# A small binder against the helical face of a phage diphosphohydrolase domain

A threonine stands among the leucines, isoleucines and alanines of this helical site, offering a hydroxyl on a largely greasy surface. The target is a dATP/dGTP diphosphohydrolase N-terminal domain-containing protein from Caudoviricetes, and the partner is a 93-residue minibinder.

Target sequence: MSDEIPHWAKVRACELANEGREGRSLFRPSDVDNSAPFRAFARYIAQHEPEPVDPDLLLAREAAAQLSDQLGATITAKNMRDGQYDDGHNVRTALIAIKLLRERGQ

Starting binder: ELYELLEELEDVVVSAVEVELPDGIEITMINIEFEDGSIYNIFVASNGTVLGILYDPDNDEQTLLSDGFKVYSDGDISVTDPNGRIYIFRRRR

In silico complex, binder last:
């Protein structure tokens, strides 16, 4: 089991920490890793807030990942499931299809 | 295995997966990758909806297909590529 903090939680922690910092350098997700209190805050967020990901994007990641697994690209499939390839053509195509199928199936 | 290609072809890569939506609707995604890198994706939902999407690697763009595929009443699917070549996928089961 990894204690690794998911990227979305680091982003969220930065959003909250940046409130009221107008005119100053803003925190970035990489800054979270350099501060134990910041890591603890981001970890708390990951444990208590839902990932703010479009549910259809989650399905698109899984569909693309299963195709990659069938082709033997298991590391790529893992990275797709982890959200690292959301801008890849397979994930984008699956997302378009899922959203259109929902619209037409409603 | 949800579909099989009626003619085995060496110049395309074919794969298929099934993904279940939270409301119980299943989507079958058929992926056809051509030698030029373009990709046809055919999506068949259990509620009867079918979509085709072409990926154009030269422009990094997806285009919704309005034709070039057909779903038959027995569930078979035909796909026609831009050169007029026809691929027929027979639904298993």
């Amino acid at each position: 089991m990894s204690d690794e903090i998911p990227h979305w939680a680091k982003v969220r922690a930065c959003e909250l920490a940046n409130e009221g910092r107008e005119g100053r350098s803003l925190f970035r997700p990489s800054d979270v890793d350099n501060s134990a209190p910041f890591r603890a805050f981001a970890r708390y967020i990951a444990q208590h807030e839902p990932e703010p990901v479009d549910p259809d994007l989650l399905l698109a990641r899984e569909a693309a990942a299963q195709l990659s697994d069938q082709l033997g690209a298991t590391i790529t499939a893992k990275n797709m499931r982890d959200g690292q390839y959301d801008d890849g053509h397979n994930v984008r195509t699956a997302l378009i299809a899922i959203k259109l199928l929902r619209e037409r199936g409603q | 295995e949800l579909y099989e290609l009626l003619e085995e072809l060496e110049d395309v890569v074919v794969s298929a997966v099934e993904v279940e939506l939270p409301d119980g609707i299943e989507i079958t995604m058929i992926n056809i990758e051509f030698e030029d890198g373009s990709i046809y994706n055919i999506f068949v939902a259990s509620n009867g909806t079918v979509l085709g999407i072409l990926y154009d690697p030269d422009n990094d763009e997806q285009t919704l297909l309005s034709d070039g595929f057909k779903v038959y009443s027995d569930g078979d699917i035909s796909v026609t590529d831009p050169n007029g070549r026809i691929y027929i996928f027979r639904r298993r089961r």

All structures and binding effects here come from a computer model's assessment of the interface, not from experiment.

The binder lays a sheet across the target's helices. Strand 2 runs beside target Q66, L67 and Q70, while strands 4 to 6 cover the stretch from target H89 to L101, including that threonine, T93. Mutations are always in the binder, and each design is compared with its parent, the best design up to that point.

## Strand 2 and the rim

We begin with I39->L, on strand 4, where the isoleucine only grazes target H89 and N90. The design is predicted to bind more weakly. The model cannot place it reliably, and so slight a contact does not explain why. Isoleucine's beta branch may simply suit the strand better.

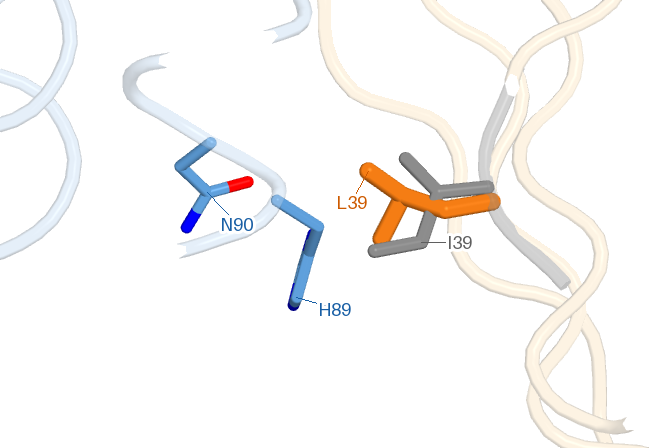
I39->L near target H89 and N90, with the old side chain gray, the new one orange and target residues blue. Throughout, dashed lines are the polar contacts of just the one model drawn; a bond that most other predictions lack is treated as absent in the text.

V17->T changes a strand 2 valine that rests against target Q66, L67 and Q70. The mutation is predicted to be neutral and is not kept. Threonine hydrogen-bonds to Q66 and stays against L67 but loses Q70, plausibly an even trade for a side chain of the same shape.

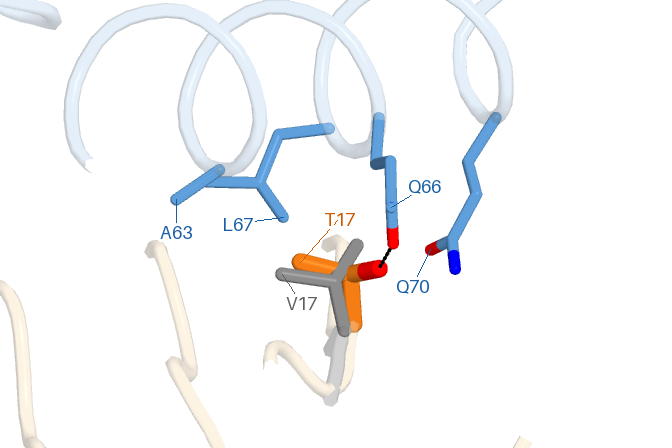
V17->T with target A63, Q66, L67 and Q70.

In E18->D/L21->Q, the glutamate brushes target Q66 and the leucine lies against target L59. The modelled interaction gets weaker, and no dependable pose emerges. Losing a hydrophobic contact could be responsible, but so could aspartate's poor fit to strands.

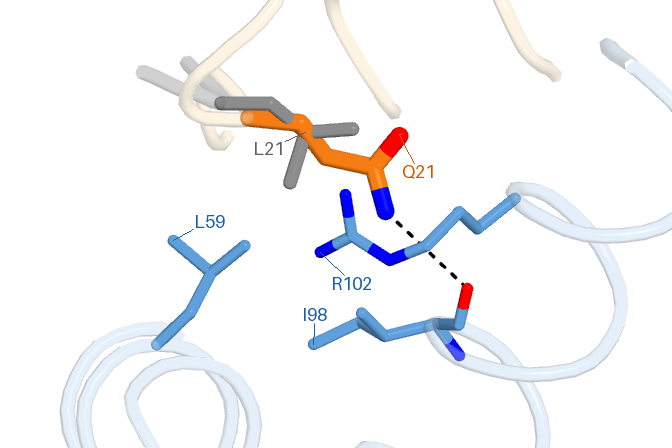
L21->Q with target L59, I98 and R102.

V17->I/L64->S alters the valine beside target Q66, L67 and Q70, along with a strand 6 leucine touching target L100. This design comes out behind in the prediction. Its placement is uncertain, so crowding by isoleucine and uncovering of L100 both remain possible causes.

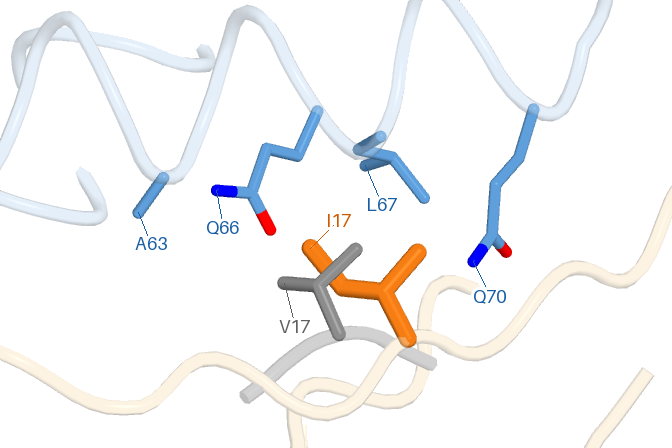
V17->I with target A63, Q66, L67 and Q70.

N47->D adds a charge to a loop that just reaches target G105. The design scores about level with the parent, which stays. Aspartate finds no lasting partner, suggesting that this position is peripheral.

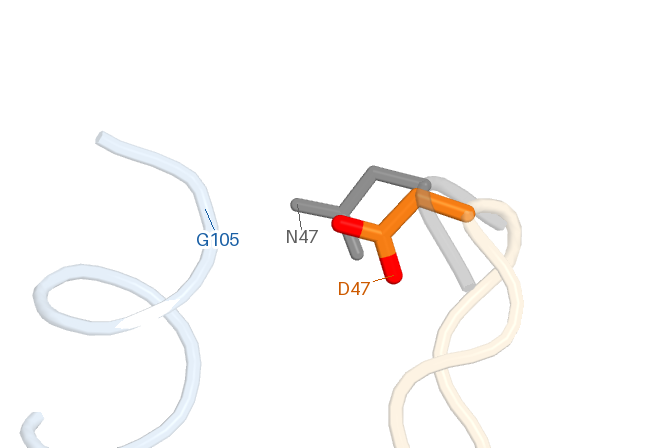
N47->D near target G105.

## Around target T93 and L67

Q62->S shortens a strand 6 glutamine that hydrogen-bonds to target R92 and T93 and also leans on I96. The mutation is predicted to be strongly deleterious, leaving no trustworthy pose. Serine is polar too, but probably too short to reach those partners.

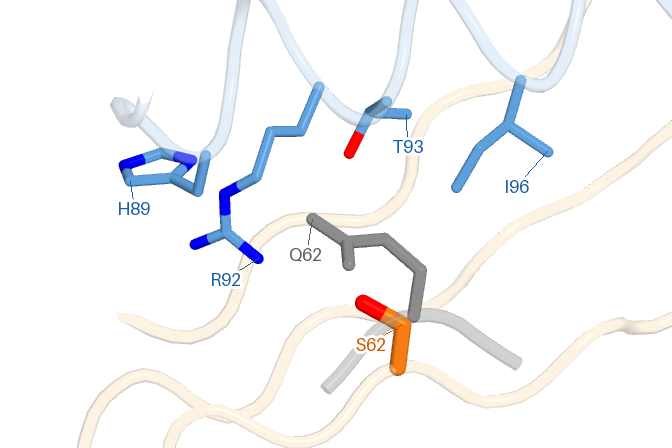
Q62->S, laid onto the parent's pose, with target H89, R92, T93 and I96.

F43->P/Y55->W replaces the phenylalanine over target T93, A94 and A97 and the tyrosine against target H89. Predicted binding is much weaker, and the model settles on no clear arrangement. Proline removes a ring and a backbone NH from strand 4, making it the natural suspect, although tryptophan's effect cannot be separated.

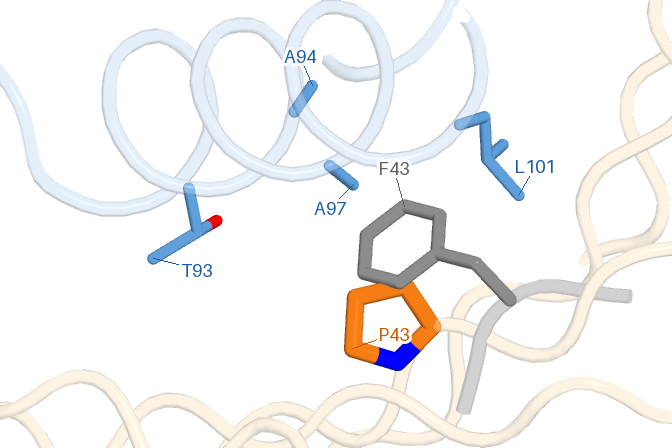
F43->P with target T93, A94, A97 and L101.

Back on strand 2, S15->L/E18->Q changes two residues with only glancing contacts, the serine to target L67 and Q70 and the glutamate to target Q66. The design is predicted to bind more tightly and becomes the parent. Leucine now nestles against target L67 and L71, while glutamine still only skims Q66. Elsewhere, binder V19 gains target E62 and binder L51 loses target R104. Covering the target's leucines is an attractive explanation, but neither mutation is tested alone.

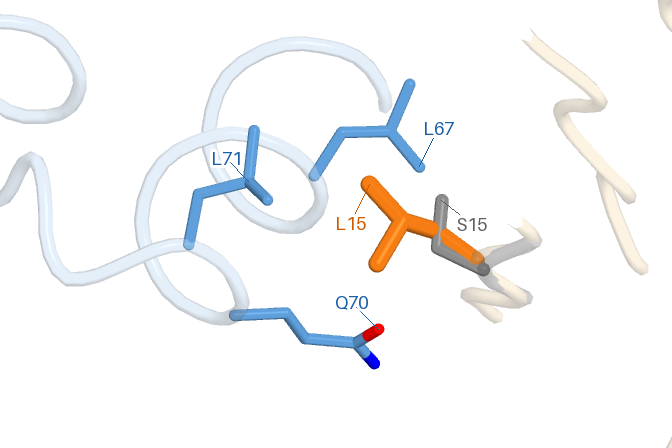
S15->L with target L67, Q70 and L71.

Q62->F revisits the glutamine, which in this parent hydrogen-bonds to target T93 and touches I96. The design scores below the parent. The ring spreads over target H89, R92, T93 and I96 but cannot make the hydrogen bond. Taken with the serine result, this suggests that the position needs both reach and a polar tip.

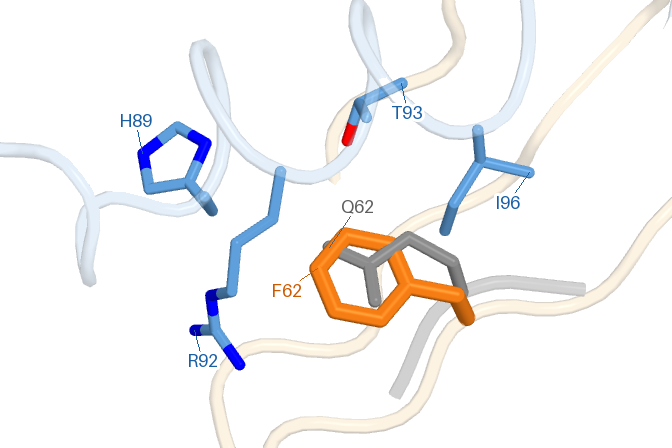
Q62->F with target H89, R92, T93 and I96.

## The middle of the sheet

L51->Y/Y55->R changes two strand 5 residues, the leucine among target A97, L100 and L101 and the tyrosine at target H89. The modelled interaction gets much weaker. The new tyrosine hydrogen-bonds to the L100 backbone and reaches target R104 but leaves A97, while arginine stays against H89. Some contacts form around target H89 and N90, yet binder N41 and I53 lose their hold on target T93 and A97, respectively, and binder Q62 loses its hydrogen bond. The pair seems to unseat the center of the sheet.

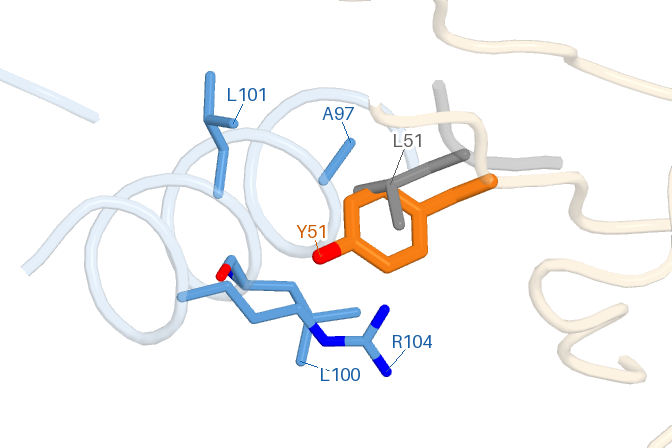
L51->Y with target A97, L100, L101 and R104.

L15->I/F43->Y makes conservative changes to the leucine on target L67 and L71 and the ring over target T93, A94 and A97. The pair is predicted to be deleterious. Both residues keep their partners, and isoleucine adds target Q70, so the contacts offer no explanation. Burying tyrosine's hydroxyl could carry a cost.

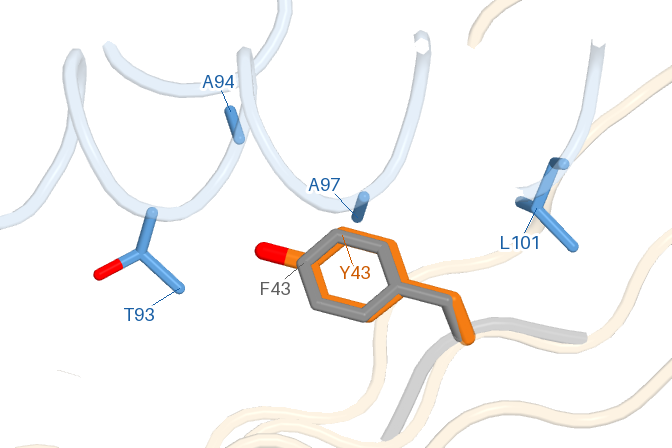
F43->Y with target T93, A94, A97 and L101.

L64->Y enlarges the residue that meets target L100. It comes out far behind in the prediction. Tyrosine keeps that contact and adds a hydrogen bond to target R104, so the loss is not evident from its partners. Leucine may just fit the space better.

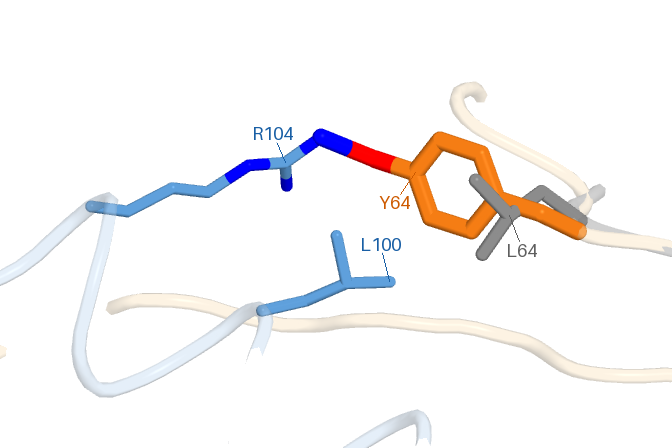
L64->Y with target L100 and R104.

## The loop after strand 2 and the facing helix

In P22->K/N31->V, the loop proline lightly touches target L59 and R102. The strand 3 asparagine lies against target L67 and, in this comparison, hydrogen-bonds to target N90. The design scores far below the parent. Valine retains L67 but loses the bond, and lysine hovers near R102. The missing bond, neighboring positive charges or a looser loop could each contribute.

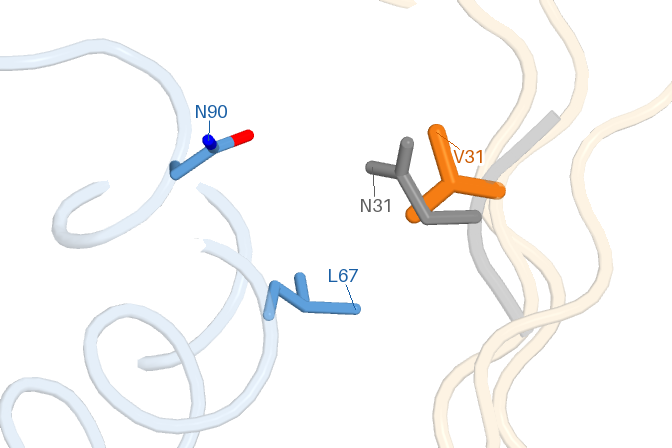
N31->V with target L67 and N90.

P22->M/D60->Q changes the same proline and the strand 6 aspartate that forms a salt bridge with target R92. This design is predicted to bind much more weakly, and its pose is unresolved. Neutral glutamine cannot preserve the charge pair, though the proline's loss may matter too.

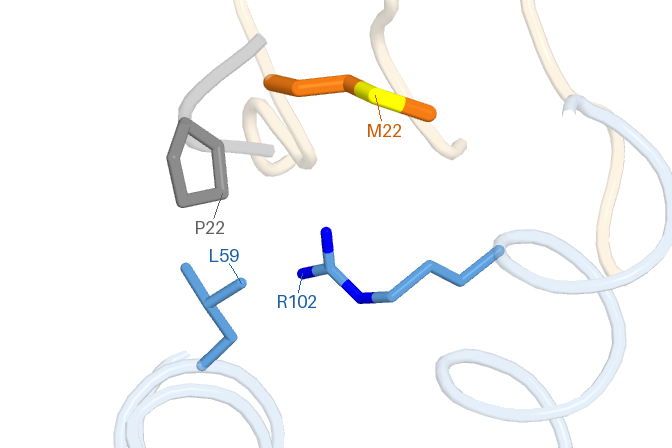
P22->M near target L59 and R102.

P22->W/I39->M swaps two residues at the margins, near target L59 and R102 and target H89 and N90, respectively. The prediction puts it well behind, with no reliable placement. Since both original contacts are faint, the cost may lie in the binder's own shape.

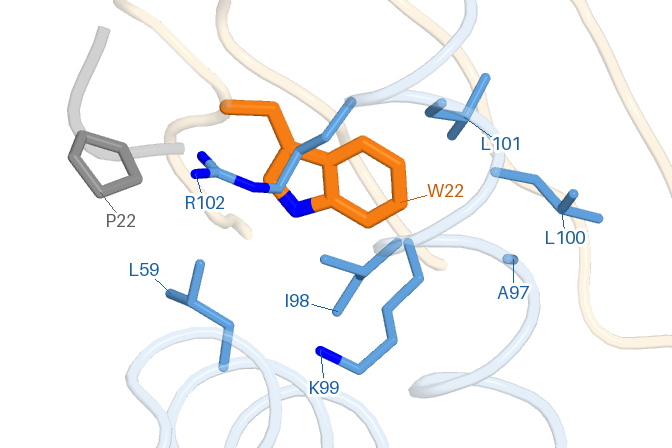
P22->W, laid onto the parent's pose, with target L59 and A97 through R102.

I53->K puts a charge on strand 5, where isoleucine fits against target T93, I96 and A97. The mutation is predicted to be severely deleterious, and no convincing complex forms in the model. Lysine would presumably have to shed water in a mostly nonpolar patch with no acid to pair with.

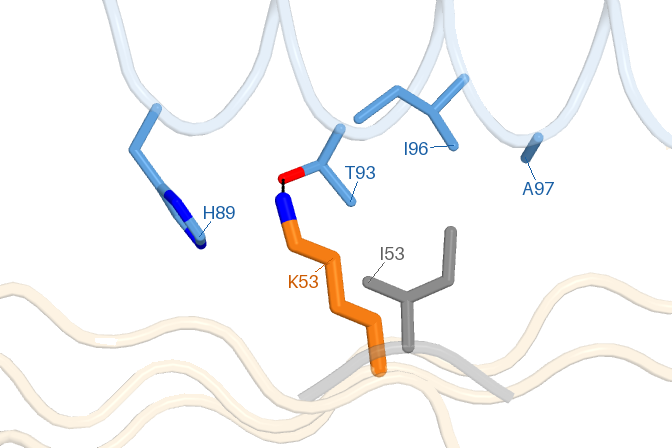
I53->K with target H89, T93, I96 and A97.

## The helix end and the sheet's flanks

T49->R lengthens a strand 5 residue that touches target L101. The modelled interaction gets stronger, and this design becomes the parent. Arginine keeps the L101 contact, reaches target Q106, and hydrogen-bonds to the backbone of target L100, L101 and E103. A helix's C-terminal end exposes carbonyl oxygens, so the arginine probably acts as a cap.

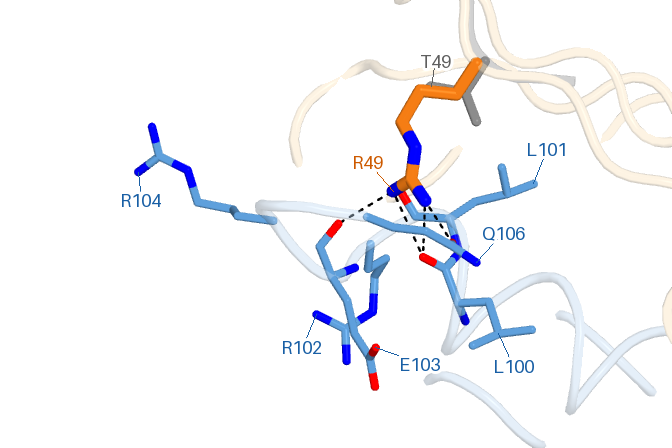
T49->R with target L100 through R104 and Q106.

In L21->R/P22->Y, the leucine now lies against target R102 and the proline skims target L59. The design scores far below the parent and cannot be positioned with any certainty. Arginine may repel R102, or the loop may need its proline. Every design replacing P22 falls far behind in the prediction, but each carries another mutation.

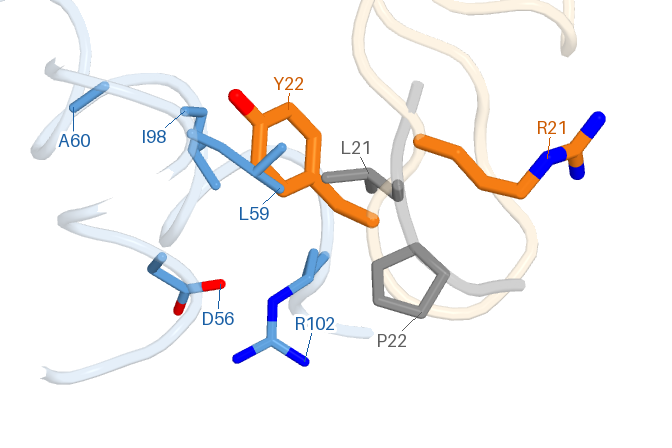
L21->R/P22->Y, laid onto the parent's pose, with target D56, L59, A60, I98 and R102.

N31->Q/V50->T changes the asparagine against target L67 and a strand 5 valine with no persistent target contact. The pair is predicted to be beneficial and is kept. Glutamine stays against L67 and hydrogen-bonds to target N90, threonine just brushes target L101, and binder Q62 loses some packing against target T93. A longer amide might hold N90 more readily than asparagine, which makes that bond only in some models, but the two mutations are not separated.

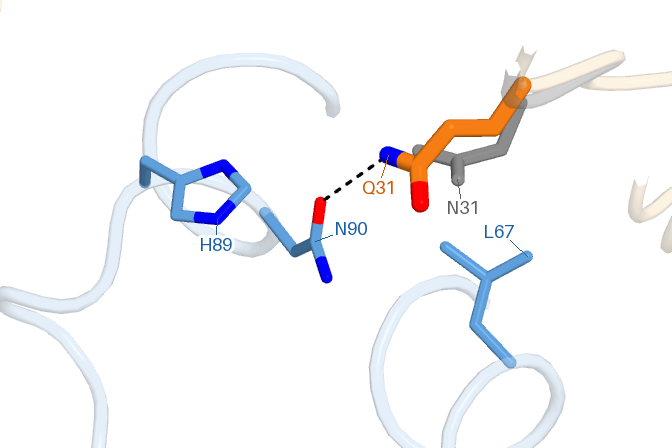
N31->Q with target L67, H89 and N90.

## What this target asks of a binder

The best design carries S15->L/E18->Q/N31->Q/T49->R/V50->T. It is predicted to bind much more tightly than the starting binder, with a confidently modelled interface.

Final binder: ELYELLEELEDVVVLAVQVELPDGIEITMIQIEFEDGSIYNIFVASNGRTLGILYDPDNDEQTLLSDGFKVYSDGDISVTDPNGRIYIFRRRR

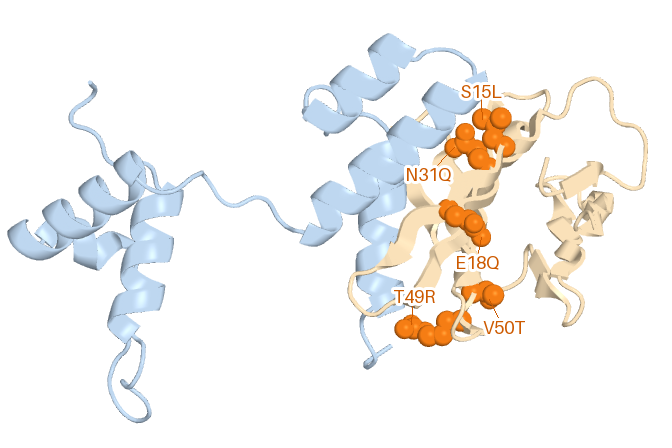
The final complex, with the target pale blue, the binder pale orange and side chains that differ from the start as orange spheres.

The predictions favor a close-fitting hydrophobic center: binder F43, L51, I53 and L64 over target T93, A94, I96, A97, L100 and L101. Along the other helix, they favor leucine at binder position 15 against target L67 and L71, with valine or threonine at 17. The backbones of binder A16 and Q18 hydrogen-bond to target Q70 and Q66.

Around that center, the favored polar residues are those that reach a specific partner. Binder Q62 meets target T93, Q31 meets N90, D60 pairs with R92, and R49 caps the helix at L100 and L101. The evidence is most direct for binder positions 49, 53, 62 and 64, which are mutated singly.

The predictions argue against a charge at 53, a short or nonpolar residue at 62, and tyrosine at 64. With less certainty, they also discourage tyrosine at 43 or 51, proline within a strand, and replacing binder L21 or P22. An added contact or hydrogen bond is not enough in these models unless the side chain also suits its place.